A lysine on one of the target's loops was held by the starting antibody through its backbone, its hydrocarbon stem and its charged tip all at once. The target was a DUF2188 domain-containing protein from Amycolatopsis, or possibly one domain of it, and the binder was an Fv made of VH and VL chains. All structures and outcomes here were predicted by computer, and none was checked by experiment.

Target sequence: MAEGDVQTFYSERDGKWKNQVEGRKRASSTSDTKAEAQQAGRELAKNRGVTHVVRKKDGEIAETHDYS

Starting Fv: VH: QVQLQESGPGLVKPSETLSLTCAVSGHSISSGFYWGWIRQPPGRGLEWIGSIFSSGTTYTNPSLKSRATISVDTSKNQFSLKLNSVTAADTAVYYCARLGVVDSSLYYWGQGTLVTVSS VL: DIQLTQSPSFLSASVGDRVTIICRASQGDDYYLAWYQQKPGKAPKLLIYADDFLKSGVPSRFSGSGSGTEFTLTISSLQPEDFATYYCQQANIRVITFGQGTKVEIK

Computed backbone of the complex, before any changes:
């Protein structure tokens, strides 16, 4: 994956699922559930024409979707 | 449990290429993290050299970009550093590490290997 | 590129002292800051990540704070095992930068 890609991940710090553009710390969105965050992250990645990476709570990648 | 181990020659002659390999165990190098190289000259501070993702995406310290090459071998679960045209200033302990998911903090470190550049 | 300057570069303290180390960035960025502890002959150890979040297994006497251009590592009551060198790090994936380090010595 590369800078500019969208990540859906679980933040231990905040106890929330988040979407974040790689290389930036500010979240684009937060959600209480993985499903909600994943849906929002997919739309963000489609609109940006980039890859969407969905991570498990342990940080490992579960899914990768290329919308470029 | 993620473990990282540096390997390579401890002595390199000036103007030659420094080559190091980091062997990753306990997890796949393709599990979705960036992997980094950091060095520390004796008695001095830490300097990030560069980082690589399993796809080959690489970021390198601008001060070293002309001389440093980082590569990954997913079949061996290893990543490597080559530093060309070394001088005494490249004498350092070299560490490999794994970066965090959304931050670029260095969560797991190898124990380090000293590389001396000397005739 | 950003520069990180730590203050102080050296400090002498007694067991039980409250210790404060400051990391200043040359410009404010949208990137996390981390803190590391390093003892002689050992690899650095991550203490604080994501500006102020304590890594699992690190004693609660360690804390991080700050934002923008100024960040602080605090040790509320210095213990014998805390005498080490401390580094801050800005976690910009494109250019990772460390502070010059702060050596904490026994007084």
């Amino acid at each position: 994956m590369a800078e500019g890609d969208v990540q859906t991940f679980y933040s231990e710090r905040d106890g929330k699922w988040k979407n974040q553009v790689e290389g930036r710390k500010r979240a684009s969105s937060t959600s209480d559930t993985k499903a909600e965050a994943q849906q929002a992250g997919r739309e963000l990645a489609k609109n940006r024409g980039v890859t969407h990476v969905v991570r498990k709570k342990d940080g490992e990648i579960a899914e990768t979707h290329d919308y470029s | 449990q993620v473990q990282l181990q540096e390997s390579g020659p401890g002595l390199v002659k000036p103007s030659e290429t420094l080559s190091l390999t980091c062997a990753v165990s306990g997890h796949s190098i393709s599990s979705g993290f960036y992997w980094g190289w950091i060095r520390q000259p004796p008695g001095r501070g830490l300097e990030w050299i560069g980082s690589i993702f399993s796809s080959g995406t690489t970021y390198t310290n601008p001060s070293l970009k002309s001389r440093a090459t980082i590569s990954v071998d997913t079949s061996k679960n290893q990543f490597s550093l080559k530093l060309n045209s070394v001088t005494a200033a490249d004498t350092a302990v070299y560490y490999c590490a794994r970066l965090g998911v959304v931050d670029s903090s260095l969560y797991y470190w190898g124990q380090g290997t000293l590389v001396t550049v000397s005739s | 590129d950003i520069q990180l300057t730590q203050s102080p570069s050296f400090l002498s303290a007694s067991v039980g002292d409250r210790v404060t180390i400051i990391c200043r960035a040359s410009q404010g960025d949208d990137y996390y800051l981390a803190w590391y502890q390093q003892k002689p002959g050992k690899a650095p150890k991550l203490l604080i990540y994501a500006d102020d979040f304590l890594k699992s297994g690190v004693p609660s006497r360690f804390s991080g704070s700050g934002s923008g251009t100024e960040f602080t590592l605090t040790i509320s009551s210095l213990q014998p095992e805390d005498f080490a060198t401390y580094y801050c790090q800005q976690a910009n994936i494109r250019v990772i930068t460390f502070g010059q380090g702060t050596k904490v010595e026994i007084k």

Numbering ran sequentially along each chain, with no antibody scheme. Binder residues carry the label VH or VL, and unlabelled residues belong to the target. That lysine was K25, which VL engaged along with R13 and E3. VH covered the N-terminus, strand residues F9, Q20 and R55, and the loop from G59 to I61. Each step was compared with the reference, meaning the best design up to that point.

The first step, VH S31Y in CDR-H1, left the Fv a weaker predicted binder. The serine had rested against E60 and shared a backbone hydrogen bond with I61. The variant could not be placed reliably on the target, perhaps because a bulky ring disturbed such a close backbone approach.

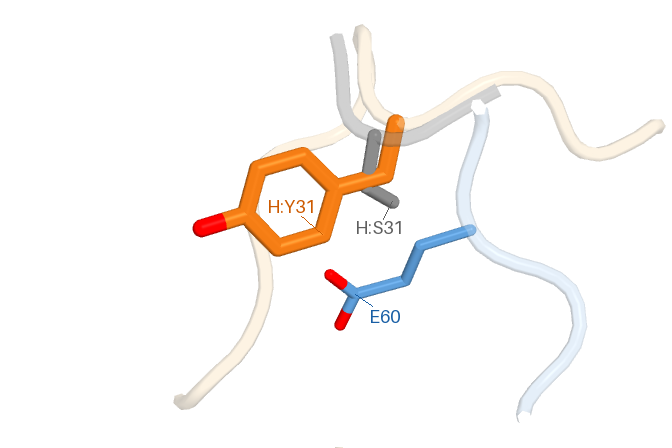
VH S31Y is shown near E60, with the old side chain in gray, the new one in orange and target residues in blue. Only one of the repeated predictions is pictured each time, with dashes for its possible hydrogen bonds; only those that persist from model to model count as bonds in the text.

The second step paired VH V102Y in CDR-H3 with VL F53Y in CDR-L2 and produced tighter predicted binding. The valine had leaned on F9 and Q20, while VH Y102 kept the F9 contact and made a backbone hydrogen bond to Q20. VL Y53 lay against R13, as the phenylalanine had. New hydrogen bonds also linked VH Y34 to E22, the VH V101 backbone to Q7, and VL Y31 to the G23 backbone. An aromatic partner plausibly suited F9, but neither swap could be credited alone. Both entered the reference.

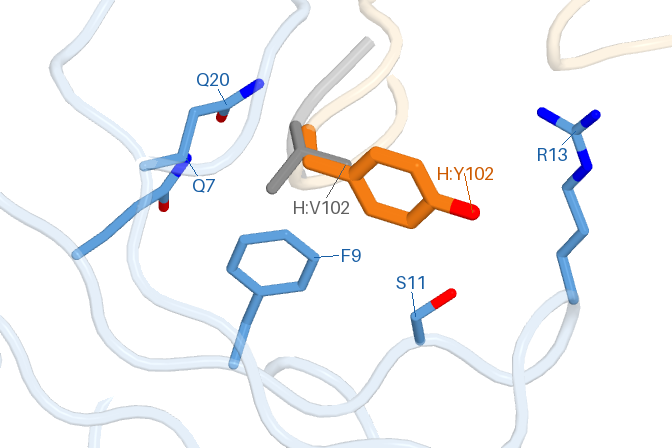
VH V102Y is drawn with Q7, F9, S11, R13 and Q20.

For VH Y34N in CDR-H1, the predicted consequence was a large loss. The tyrosine had hydrogen-bonded to both E22 and the M1 backbone, and without it the Fv found no dependable position. Asparagine can form hydrogen bonds too, but it was probably too short to reach these partners.

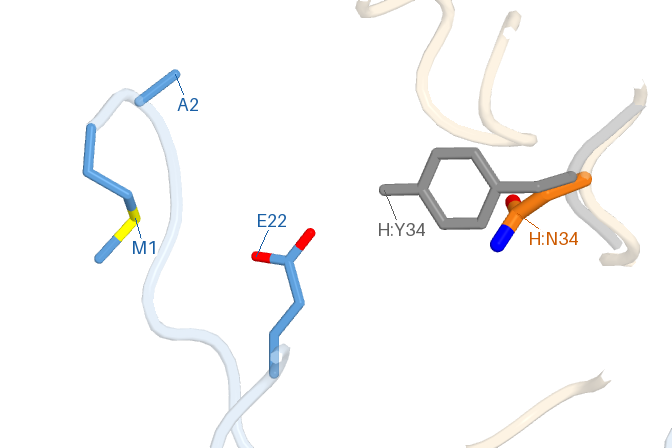
VH Y34N appears beside M1, A2 and E22.

VH Y102L left the Fv a much weaker binder in the model. The tyrosine had covered F9 and bonded to Q20 through backbone, whereas the leucine variant's placement was uncertain. Losing the flat ring may have mattered, although valine had been accommodated here at the start, so a ring was evidently not required for docking.

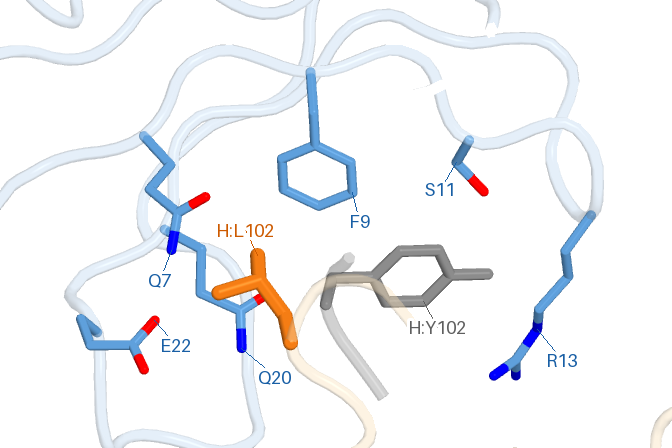
VH Y102L is shown among Q7, F9, S11, R13, Q20 and E22.

VH Y34M together with VL R94Y in CDR-L3 produced far looser predicted binding. VH Y34 had supplied its bonds to M1 and E22, and VL R94 had formed a salt bridge with E3 and a hydrogen bond to the E22 backbone. No trustworthy complex emerged. The swaps removed a hydroxyl and a positive charge from an acidic patch, and either could have been responsible.

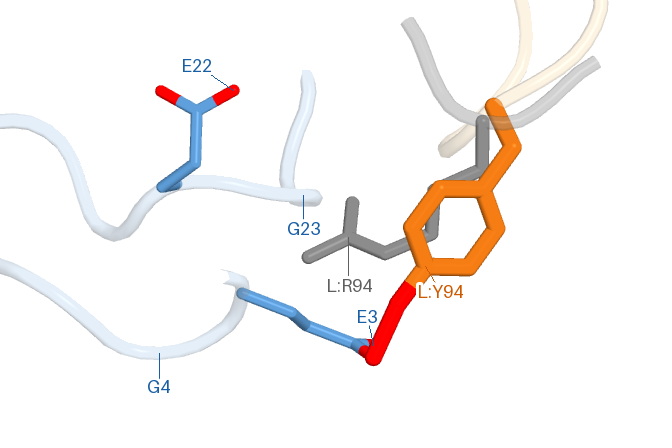
VL R94Y is drawn next to E3, G4, E22 and G23.

VH G32E in CDR-H1 brought a large predicted loss. The glycine had hydrogen-bonded to R55 through its backbone. A glutamate might seem a natural partner for arginine, yet the model could not settle on a binding mode. Glycine takes little room and permits unusual backbone angles, and the loop may have depended on either property.

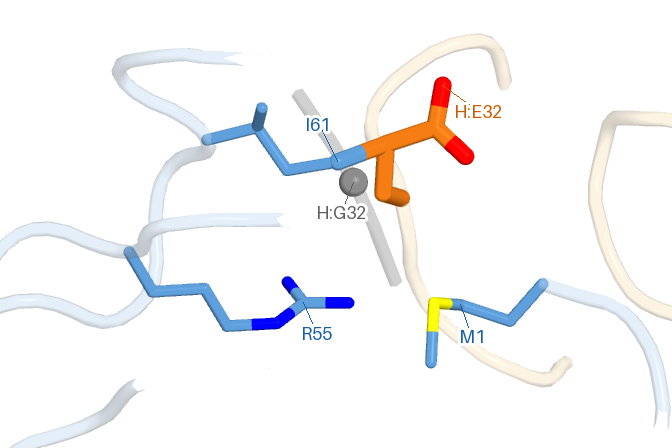
VH G32E is shown with M1, R55 and I61.

VH F33Y in CDR-H1, combined with VL R94S, left a weaker predicted binder. The phenylalanine had lain across G59 and E60, and the arginine had held E3 and the E22 backbone. The variant's pose was too uncertain to read. Serine could not replace a salt bridge, but its effect could not be separated from that of the added hydroxyl on VH.

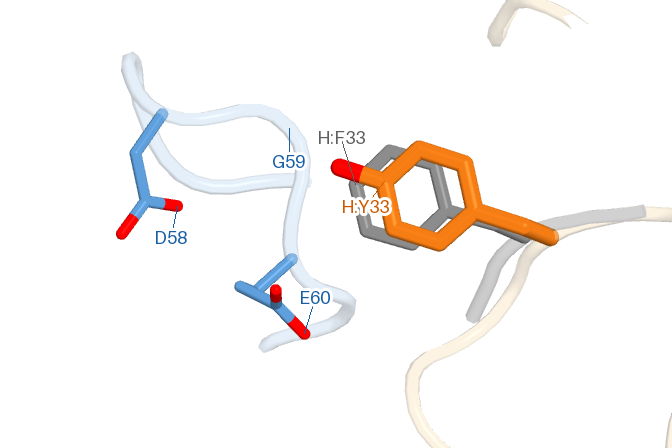
VH F33Y appears alongside D58, G59 and E60.

Compared with the reference, VH G32Y produced much looser computed binding. The backbone bond to R55 was again at stake, and again no reliable arrangement was found. A neutral ring had fared as poorly as an acid, which pointed toward space or backbone shape as the constraint.

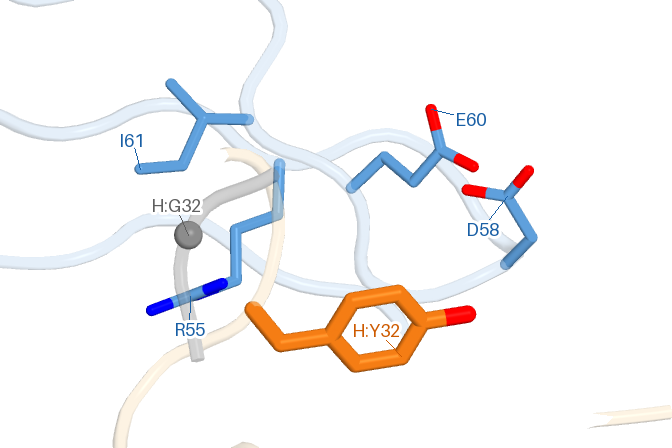
VH G32Y is drawn with R55, D58, E60 and I61.

The predicted consequence of VH G32K with the reversion VL Y53F was a large loss. The glycine had bonded to R55 and the tyrosine had rested on R13, but the variant's contacts could not be assigned. Given the earlier glycine swaps, the lysine was the likelier culprit, so this step said little about the hydroxyl of VL Y53.

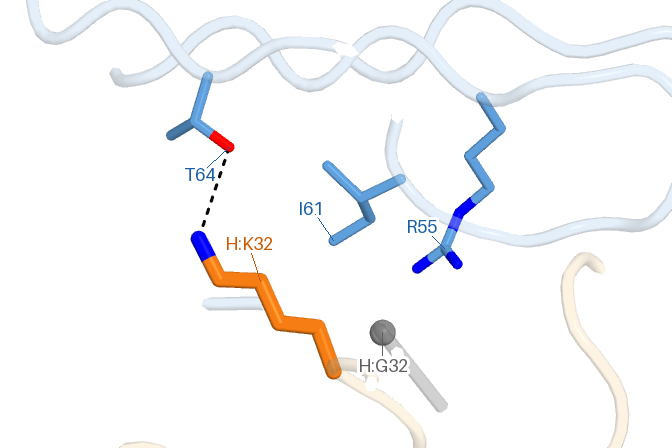
VH G32K is shown near R55, I61 and T64.

VH Y59F in CDR-H2 and VL Y32D in CDR-L1 together made the Fv a weaker predicted binder. VH Y59 had only grazed A2, E3 and E22, while VL Y32 had packed against K25. The model gave no convincing placement. Aspartate offered the lysine an opposite charge but removed the ring along its stem, which may have been a poor trade, although the VH swap could also have contributed.

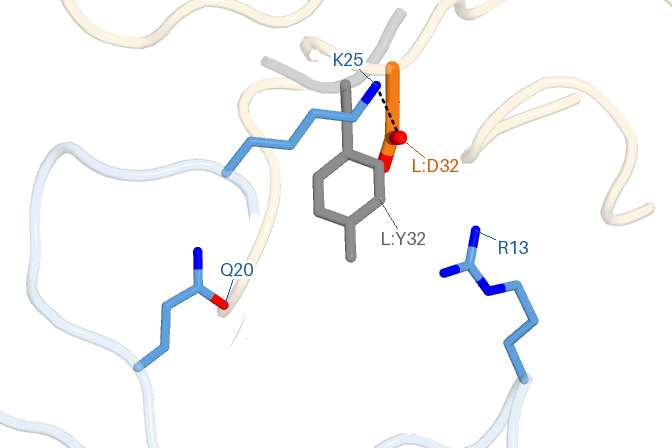
VL Y32D is drawn with R13, Q20 and K25.

VH G32F with VL A50Q in CDR-L2 produced far looser predicted binding. Both original residues were small and made backbone hydrogen bonds, the glycine to R55 and the alanine to R13, which it also touched. With both enlarged, the Fv had no well-defined position. Crowding was a reasonable inference, but the alanine swap was never tested alone.

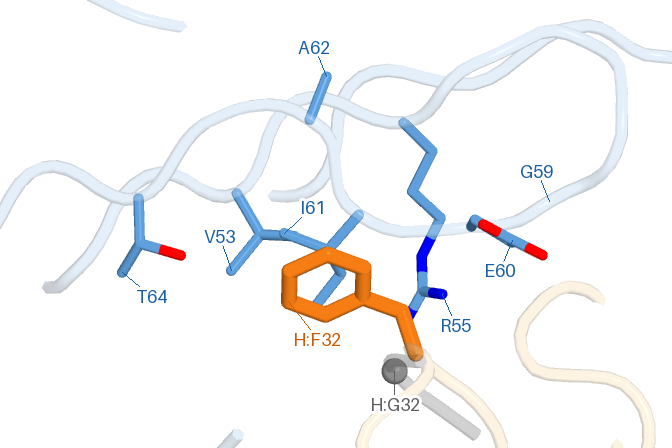
VH G32F is laid onto the earlier design's pose, with nearby target residues including R55, G59, E60 and I61.

For VL Y32W, the predicted consequence was a large gain. Where tyrosine had packed on K25, tryptophan reached both K25 and R13. A broad, electron-rich ring suits the long stems and positive tips of such residues, which probably helped here. Nearby, framework residue VL Y49 gained a hydrogen bond to E12, and VL Y53 settled against E12 and bonded to its backbone. Hydrogen bonds from VL D30 to the K25 backbone and from VL Y31 to the G23 backbone disappeared. This design became the reference.

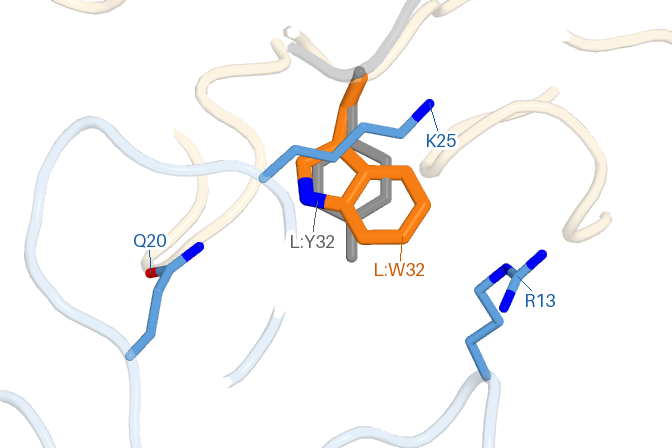
VL Y32W appears beside R13, Q20 and K25.

VL W32V left the Fv a much weaker predicted binder. Valine kept no lasting contact with the target where tryptophan had spanned R13 and K25, and VL Y53 lost its bond to the E12 backbone. Hydrophobic character alone thus seemed insufficient without the reach of a large ring.

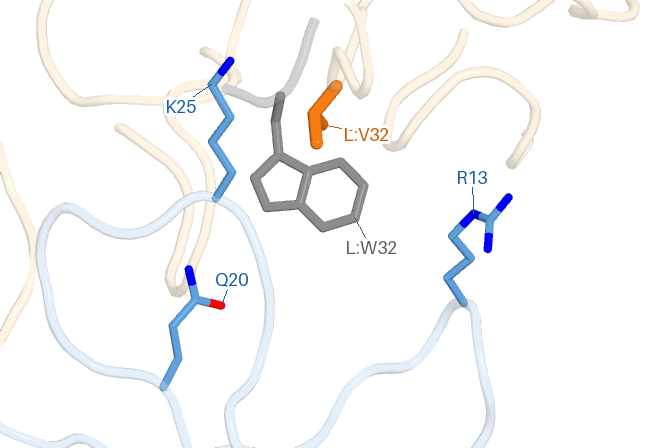
VL W32V is shown with R13, Q20 and K25.

VL Y49M in the framework produced roughly equivalent predicted binding. Methionine gave up the tyrosine's hydrogen bond to E12 and found no stable partner, and the bond from VL Y53 to the E12 backbone also went. These bonds apparently added little, perhaps because water could replace them. The reference kept its tyrosine.

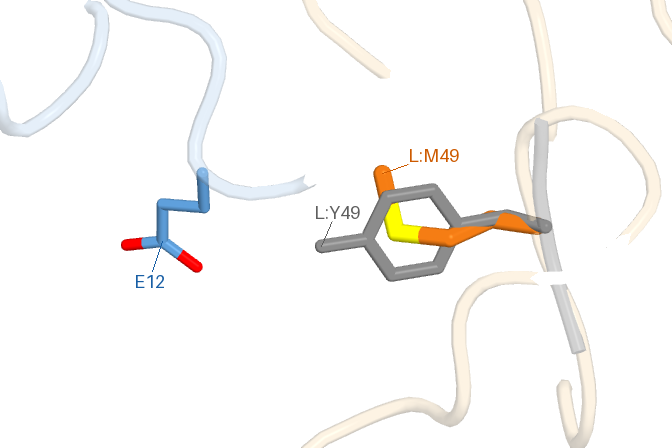
VL Y49M is drawn next to E12.

VL I93V in CDR-L3 brought a predicted gain. Isoleucine had only brushed E22 and G23, whereas valine packed against E3 and G23. Removing a methyl group may have let the loop sit closer, since the target's glycine had no side chain to keep it away. The swap joined the reference.

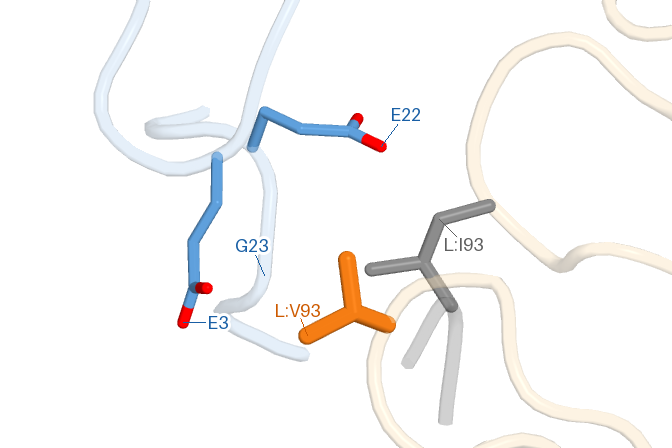
VL I93V is shown among E3, E22 and G23.

VH Y59L with VL Y53L left a far weaker binder in the prediction. VH Y59 had just skimmed E3, and its replacement made no persistent contact. VL L53 still touched R13 but lost the tyrosine's packing and backbone bond with E12. VH H27 also lost a hydrogen bond to E60, and new packing of VL D30 on K25 and VL R94 on E22 did not compensate. The bond to the E12 backbone had been expendable earlier, so the missing ring was a more plausible cause, though neither swap was isolated.

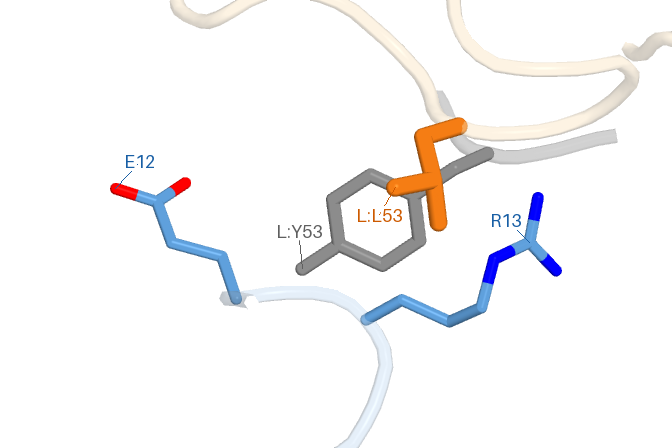
VL Y53L appears with E12 and R13.

VH Y102L, repeated on the updated reference, produced much looser predicted binding. The tyrosine had still been packing on F9, and the leucine variant once more lacked a credible pose. The VL improvements did not rescue it, suggesting a local preference for tyrosine over leucine.

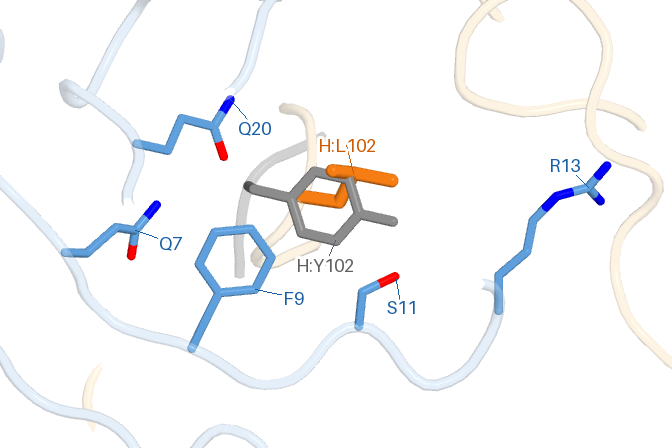
VH Y102L is drawn with Q7, F9, S11, R13 and Q20.

The best design overall carried VH V102Y and VL Y32W, F53Y and I93V. It was predicted to bind far better than the starting Fv, and its interface was modelled with confidence. In that model, VL W32 packed chiefly on K25, and the salt bridge from VL R94 went to E22.

Final Fv: VH: QVQLQESGPGLVKPSETLSLTCAVSGHSISSGFYWGWIRQPPGRGLEWIGSIFSSGTTYTNPSLKSRATISVDTSKNQFSLKLNSVTAADTAVYYCARLGVYDSSLYYWGQGTLVTVSS VL: DIQLTQSPSFLSASVGDRVTIICRASQGDDYWLAWYQQKPGKAPKLLIYADDYLKSGVPSRFSGSGSGTEFTLTISSLQPEDFATYYCQQANVRVITFGQGTKVEIK

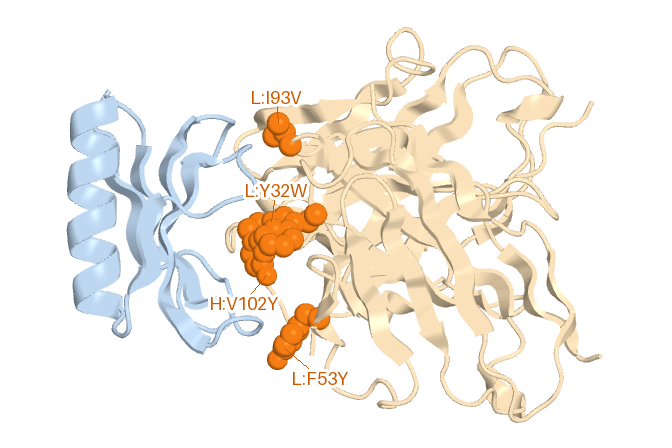
The whole final complex is shown with the target in pale blue, the binder in pale orange and the side chains that differ from the start as orange spheres.

For this target, the predictions favored aromatic surfaces in several places: tryptophan at VL 32 against K25, tyrosine at VH 102 against F9, and tyrosine at VH 34 reaching the M1 backbone. They also favored glycine at VH 32 beside R55, serine over tyrosine at VH 31, and valine over isoleucine at VL 93. Support for a ring at VL 53 and arginine at VL 94 was less direct, because it came from paired swaps. The salt bridges from VL D51 to K25 and VL D52 to R13, like the packing of VH F53 and VH V101, were present at both start and finish but were never tested. VL 49 tolerated methionine. The changes the predictions discouraged most were adding bulk at the CDR-H1 glycine and trading the main contacting rings for smaller side chains.